Biochemist: The site on this bacterial ArsR family transcriptional regulator mixes aromatic and aliphatic side chains with charges of both signs. How does a minibinder cover the greasy parts while satisfying the polar ones?

The target sequence is: METILTLHPEGKQGVNIARSKYDTIREFILKTLKEAGELSFADLDDLAVDSLSETFDGKVTWYIVTVKLDLEARGEIERVKGKKTQHLRLKV

The starting binder, 87 residues long, is: QNPDEINASEEVKNAFVEEMLEKAAMKMGMIVTVEQLSKGLFRVTADNGRSVEVPTSTMLELFSLNMNPGGIPEFEKRKREILRKIQ

In silico complex, binder last:
Amino acid sequence: METILTLHPEGKQGVNIARSKYDTIREFILKTLKEAGELSFADLDDLAVDSLSETFDGKVTWYIVTVKLDLEARGEIERVKGKKTQHLRLKV
Amino acid sequence: QNPDEINASEEVKNAFVEEMLEKAAMKMGMIVTVEQLSKGLFRVTADNGRSVEVPTSTMLELFSLNMNPGGIPEFEKRKREILRKIQ
């Protein structure tokens, strides 16, 4: 089974996860943020749980957190500055 | 069994719980930051300046509760208890 080692924006240790699961979650995050423009992390996680729990093999929230951190570290998404809570958007 | 969870380090488990505390705070109308003060201790600080210390053992217990479907009610309860101390 092919795996990917996730990154962390502060250089902390990531986790090896199945590549297929990483890709599913990454596609969900990027599509969701593209459609929403900007979204709180809490809403992103809620949407992911609602959309993926019936078909996804694993605890959706665990993968959302680990893949979200990876995408931040890789510069594909960013935290929106000036917000009272964590908000995310695609990084252009 | 989920091999991704089995291979998770303490650091990854703590990072997960930090994100979940921030999410729970948001739902309570709060903004918090979580920082590790030492190997055994975290501090959760609200934007009102109040803070509470949380042992690393508590962070790891919260992780375990979240990973067990039967533990979700207690996970939610304990997060709120922590956050109420600084609300």

Structural biologist: We can compare variants, each against the current lead. All structures and binding effects here are computed from a model's assessment of the interface, not measured.

Biochemist: What does F16M do?

Structural biologist: Binder Phe16, in the second helix, rests against target Thr61, Trp62 and Val65. With methionine, the design is predicted to bind worse. Only the Trp62 contact survives there, suggesting that a flexible chain covers this patch less well than a ring.

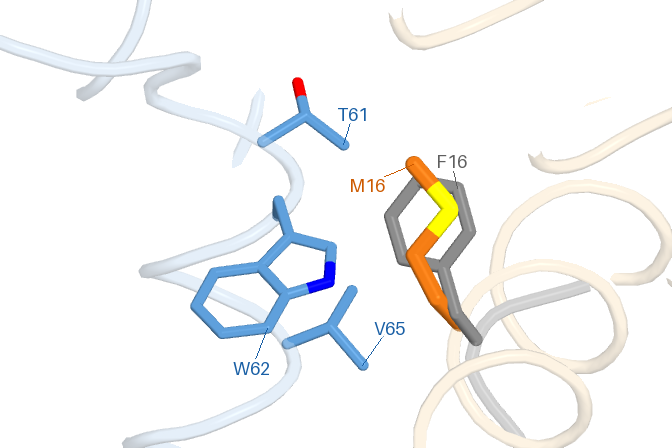
F16M beside target Thr61, Trp62 and Val65, with the old side chain gray, the new one orange and target residues blue. In every panel, a dashed line is a polar contact in that particular model; some don't hold up in repeat predictions, and the text doesn't count them.

Biochemist: And F16K with E22R?

Structural biologist: These replace the same ring and binder Glu22, which hydrogen-bonds to target Gln86. Predicted affinity falls sharply, and no reliable pose emerges. Burying lysine's charge is probably costly, though either edit could contribute.

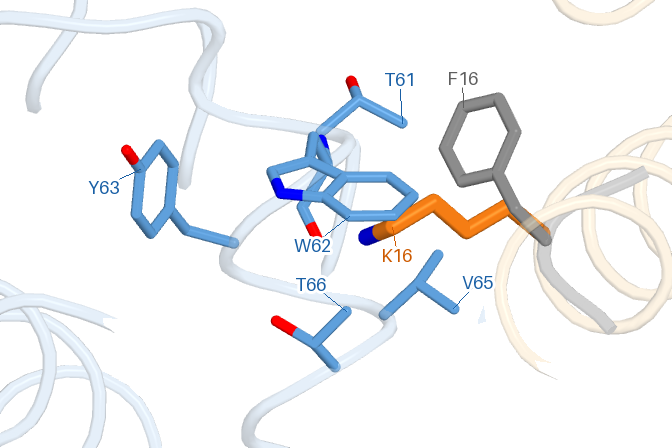
F16K laid onto the lead's pose, near target Thr61, Trp62 and Val65.

Biochemist: What about F16S with E19R?

Structural biologist: Binder Glu19, a turn from Phe16, touches target Val65, forms salt bridges with Lys68 and Arg79, and hydrogen-bonds to Gln86. This variant is far less likely to bind, by the model. Its placement is uncertain, but serine may leave the patch uncovered while arginine faces like charges.

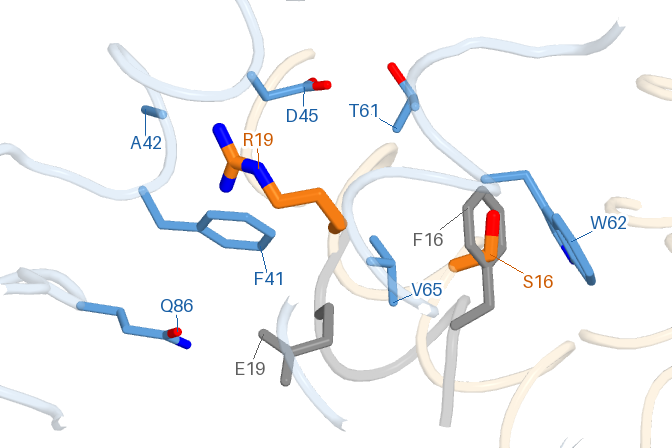
F16S and E19R among target Phe41, Trp62, Val65 and Gln86.

Biochemist: How do D4E and V52I fare?

Structural biologist: Binder Asp4, in the first helix, touches target Ile17 and hydrogen-bonds to target Tyr63; binder Val52, on a strand, has no steady target partner. Predicted affinity holds about level. The longer Glu4 adds a salt bridge to target Lys21 and a hydrogen bond to Ala18's backbone, perhaps offset by the cost of shedding water.

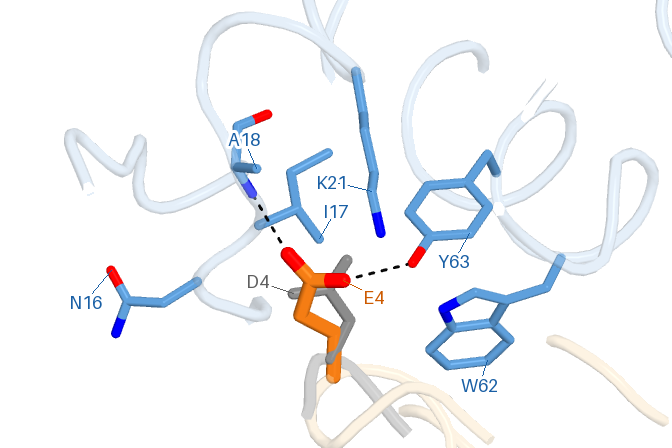
D4E near target Ile17, Ala18, Lys21 and Tyr63.

Biochemist: And the loop edits N2Q and S9Q?

Structural biologist: Binder Asn2 hydrogen-bonds to target Tyr63, and binder Ser9 grazes target Gln13. The pair is predicted to bind about as well. Gln2 switches to target Lys21 and Asp57, and Gln9 leans on Gln13, apparently an even trade.

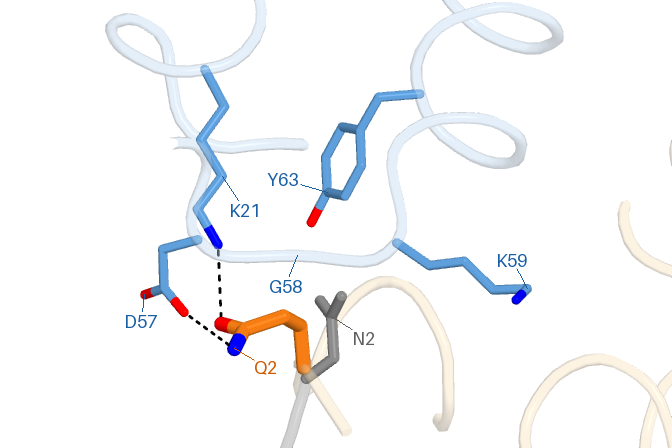
N2Q near target Lys21, Asp57 and Tyr63.

Biochemist: What happens with E19P and F63Q?

Structural biologist: They replace the binder's salt-bridging Glu19 and its third-helix Phe63, which lies against target Trp62. This is expected to be a much weaker binder, with no dependable pose. Proline may distort the helix, and glutamine offers Trp62 no ring.

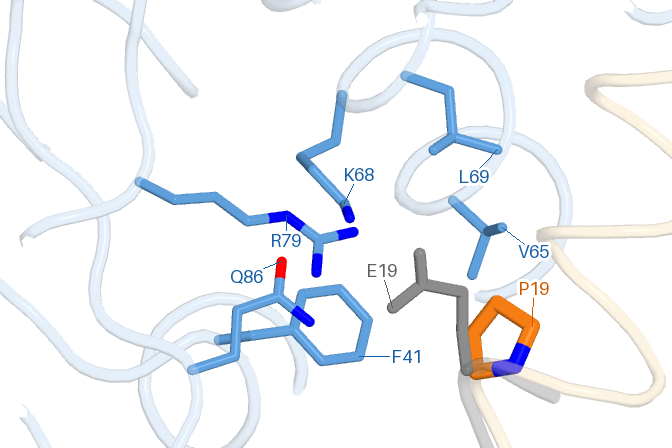
E19P laid onto the lead's pose, near target Val65, Lys68 and Arg79.

Biochemist: What about S9N with I31D?

Structural biologist: Binder Ser9 skims target Gln13, while Ile31, on the binder's first strand, meets target Lys84 and Thr85. Predicted affinity is essentially unchanged. Asn9 hydrogen-bonds to Gln13 and Asp31 keeps both neighbours, so that target loop seems not to require a hydrophobic partner.

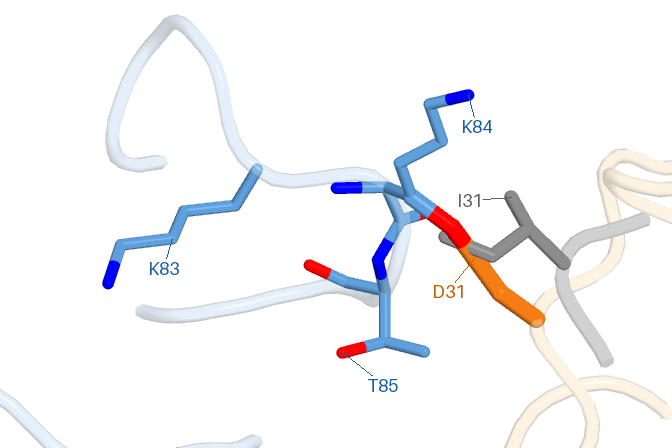
I31D beside target Lys83, Lys84 and Thr85.

Biochemist: And M30Y?

Structural biologist: Met30, in a binder loop, only brushes target Thr85. The variant is about as likely to bind, by the model. Tyrosine finds no lasting target contact, which probably explains the indifference.

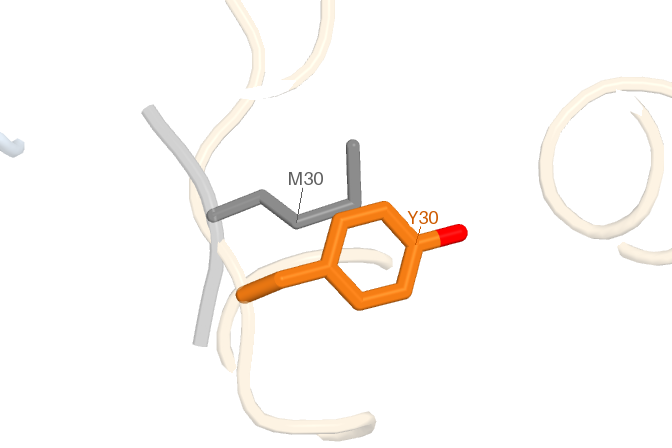
M30Y, with no target residue close enough to draw.

Biochemist: What if D4E comes with S9T?

Structural biologist: Binder Asp4 again starts against target Ile17 and Tyr63, and binder Ser9 near target Gln13. Predicted affinity stays about the same. Glu4 reaches target Ala18, Lys21 and Trp62, and Thr9 settles against Gln13, so extra contacts at this edge seem worth little.

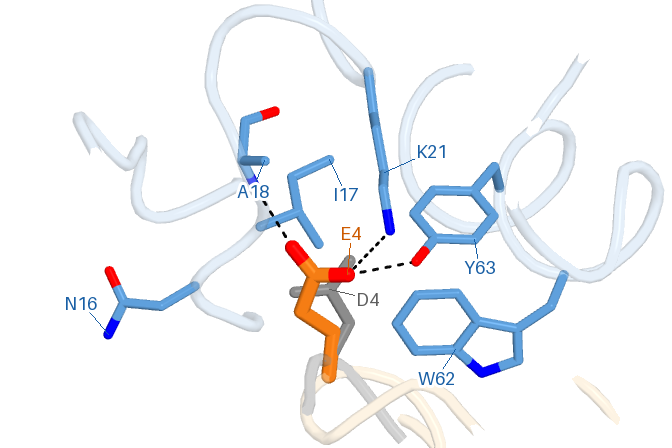
D4E among target Ala18, Lys21, Trp62 and Tyr63.

Biochemist: How about A15S?

Structural biologist: Ala15, in the binder's second helix, lightly touches target His8. The result is expected to be a comparable binder. Serine hydrogen-bonds to His8, perhaps merely replacing a bond to water.

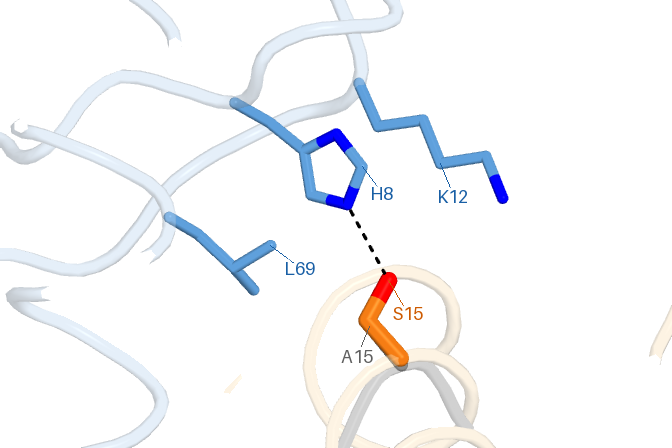
A15S near target His8, Lys12 and Leu69.

Biochemist: What do E11N and F16W give?

Structural biologist: Binder Glu11 touches target Lys12 and hydrogen-bonds to Gln13's backbone, while binder Phe16 covers the target's Trp62 patch. The variant is predicted to bind far worse and cannot be placed reliably. Tryptophan may be too bulky, although its effect is not isolated.

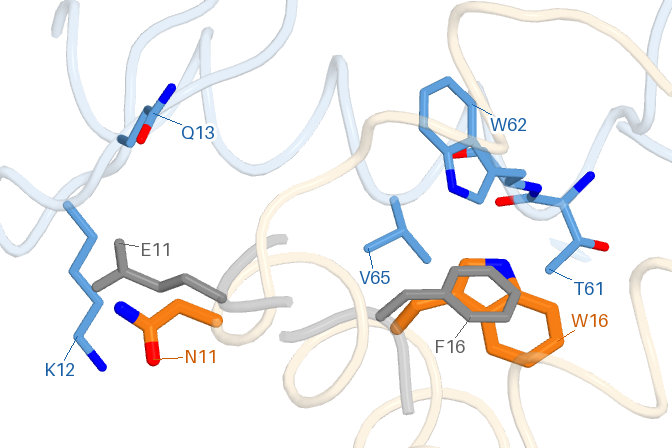
E11N and F16W near target Lys12, Gln13, Trp62 and Val65.

Biochemist: And E11Q with F16R?

Structural biologist: The same two binder residues change, facing target Gln13 and Trp62. Predicted affinity falls steeply, leaving no trustworthy pose. As with lysine, a charge probably suits the hydrophobic patch poorly.

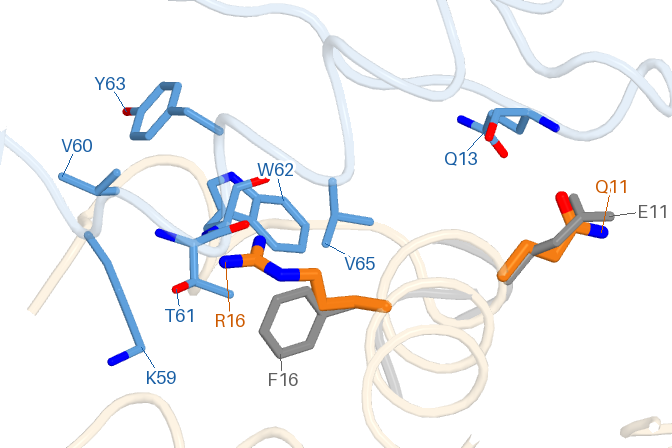
E11Q and F16R laid onto the lead's pose, near target Gln13, Thr61 and Trp62.

Biochemist: What about E5M with E18P?

Structural biologist: Binder Glu5 lies against target Trp62, and binder Glu18 hardly reaches target Lys12. The pair is less likely to bind, by the model. There is no reliable pose to explain why, but proline within the second helix could disrupt its backbone hydrogen bonds.

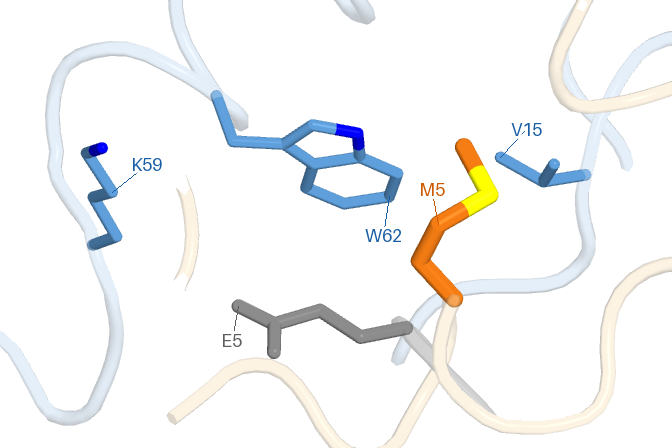
E5M near target Val15, Lys59 and Trp62.

Biochemist: How does the round with S9P and F16Y go?

Structural biologist: Binder Ser9 grazes target Gln13, and binder Phe16 covers target Thr61, Trp62 and Val65. This design is predicted to bind better and becomes the current lead. Tyr16 keeps those partners, Pro9 nestles against Gln13, and binder Glu5 gains a hydrogen bond to target Lys59's backbone, as it also does in several unimproved variants. Proline may stiffen the loop while tyrosine preserves the ring's fit, but neither earns sole credit.

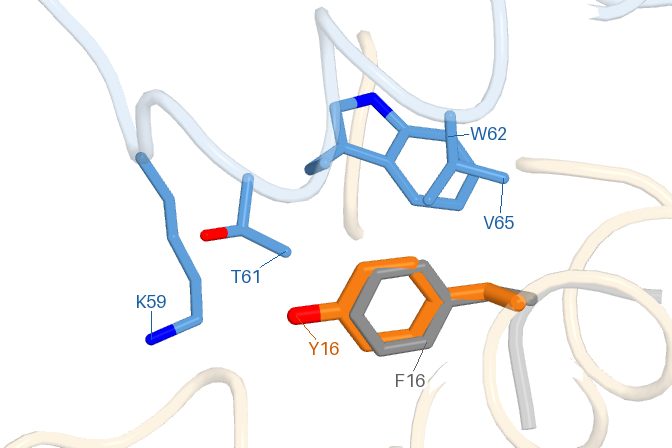
F16Y beside target Lys59, Thr61, Trp62 and Val65.

Biochemist: What does E19F do on that lead?

Structural biologist: It removes binder Glu19's salt bridges to target Lys68 and Arg79 and its hydrogen bond to Gln86. Predicted affinity rises greatly, and the edit is carried forward. Phe19 keeps target Val65 and adds Phe41, Ala42, Asp45 and Thr61, while binder Tyr16 gives up Val65 and binder Met20 gives up Thr61. Burying this largely nonpolar surface probably outweighs the lost ion pairs.

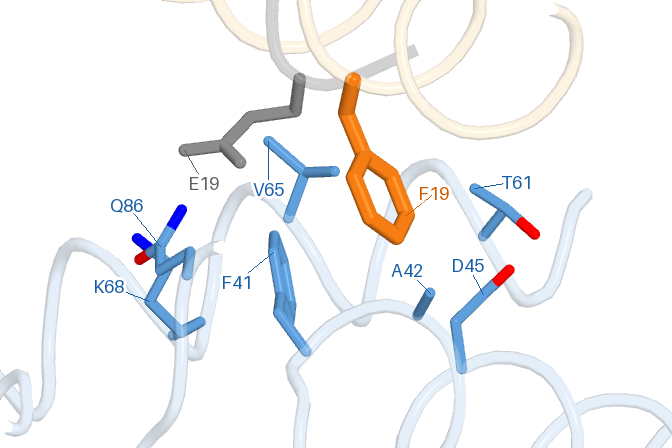
E19F among target Phe41, Ala42, Asp45, Thr61 and Val65.

Biochemist: And E11D with F63Y?

Structural biologist: Binder Glu11 now touches only target Lys12, and binder Phe63 leans on target Trp62. The variant is expected to be a stronger binder and becomes the current lead. Asp11 regains the hydrogen bond to target Gln13's backbone, and binder Tyr63 adds one to Trp62, although binder Ala8 and Met67 lose touch with that ring. Either new bond could help.

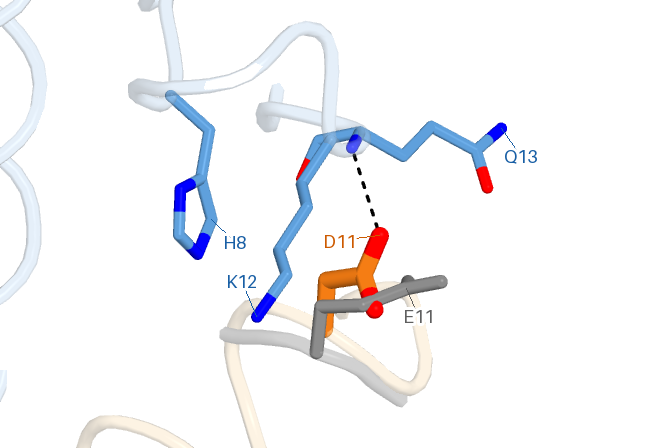
E11D near target His8, Lys12 and Gln13.

Biochemist: What about Y16S with N66T?

Structural biologist: Binder Tyr16 covers target Thr61 and Trp62, while binder Asn66 just brushes target Lys59. The design is predicted to bind much worse. Ser16 hydrogen-bonds to Trp62 but loses the packing, Thr66 has no steady partner, and binder Tyr63 loses its hydrogen bond. The missing ring is the likeliest cause.

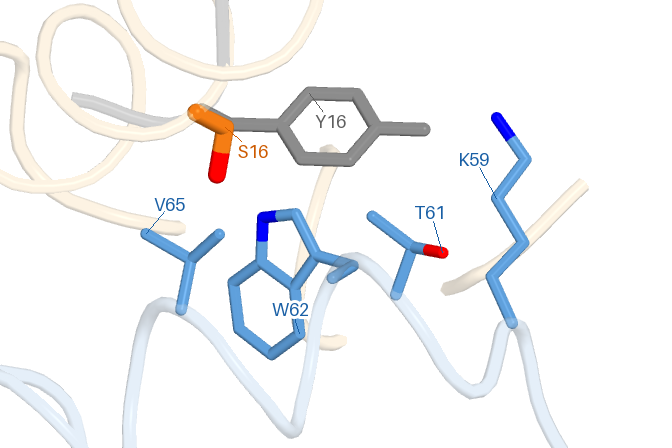
Y16S beside target Thr61, Trp62 and Val65.

Biochemist: And P9S with F19E?

Structural biologist: Binder Pro9 lines target Gln13, Gly14 and Val15, and binder Phe19 sits between target Phe41 and Val65. Predicted affinity falls. Ser9 hydrogen-bonds to the target loop's backbone, and Glu19 pairs with target Lys68 and Gln86 but loses Ala42, Asp45 and Thr61. These polar bonds apparently cannot replace the packing.

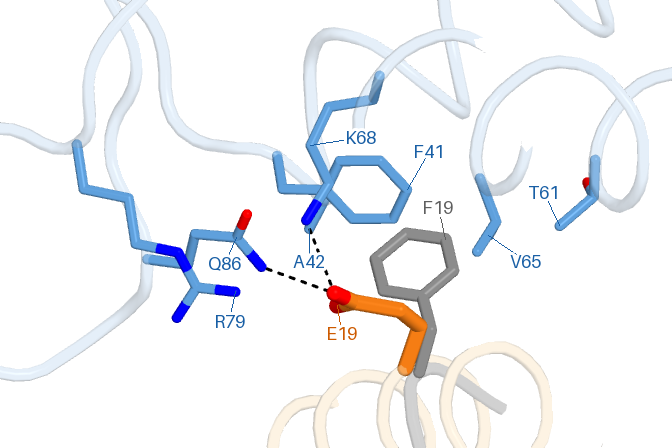
F19E among target Phe41, Val65, Lys68 and Gln86.

Biochemist: What do E5Y and I31E do?

Structural biologist: Binder Glu5 touches target Lys59 and Trp62, and binder Ile31 meets target Lys84 and Thr85. The variant is predicted to bind about equally well, so the current lead stays. Both replacements keep those partners and Tyr5 adds target Tyr63, but binder Val12 and Tyr63 lose packing against Trp62, possibly cancelling any gain.

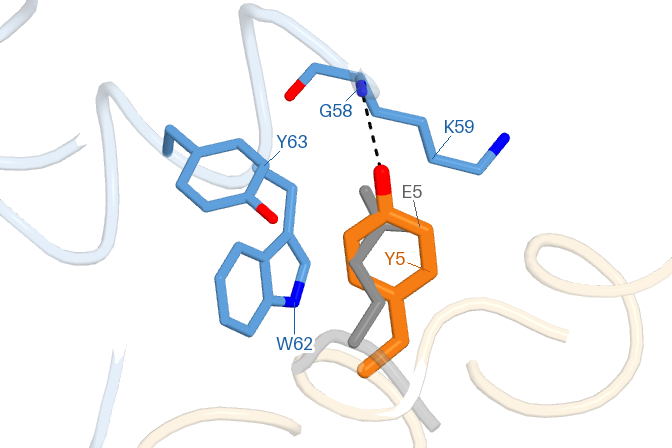
E5Y near target Lys59, Trp62 and Tyr63.

Biochemist: Which design ranks highest overall?

Structural biologist: The one carrying S9P, E11D, F16Y, E19F and F63Y. It is predicted to bind far better than the start, with a confidently modelled interface.

Its sequence is: QNPDEINAPEDVKNAYVEFMLEKAAMKMGMIVTVEQLSKGLFRVTADNGRSVEVPTSTMLELYSLNMNPGGIPEFEKRKREILRKIQ

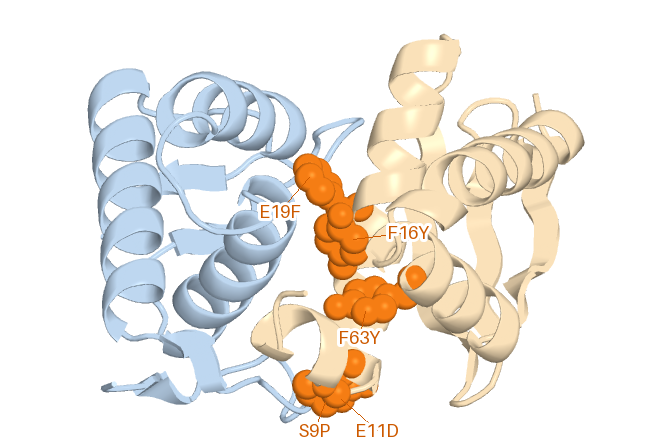
The whole final complex, with the target pale blue, the binder pale orange and side chains that differ from the start as orange spheres.

Biochemist: So what does this target want from a binder?

Structural biologist: The predictions favor two aromatic rings a helical turn apart: phenylalanine at binder position 19 against target Phe41, Ala42 and Val65, and tyrosine or phenylalanine at 16 against target Thr61 and Trp62. On evidence from paired edits, they also favor binder Pro9 and Asp11 along the target's Lys12 to Val15 loop, and binder Tyr63 beside target Trp62. Binder positions 2, 4, 15, 30 and 31 accept the substitutions tried, without predicted gain. The predictions argue against small, flexible, charged or oversized side chains at 16, a charge at 19, and proline within the helix that carries both.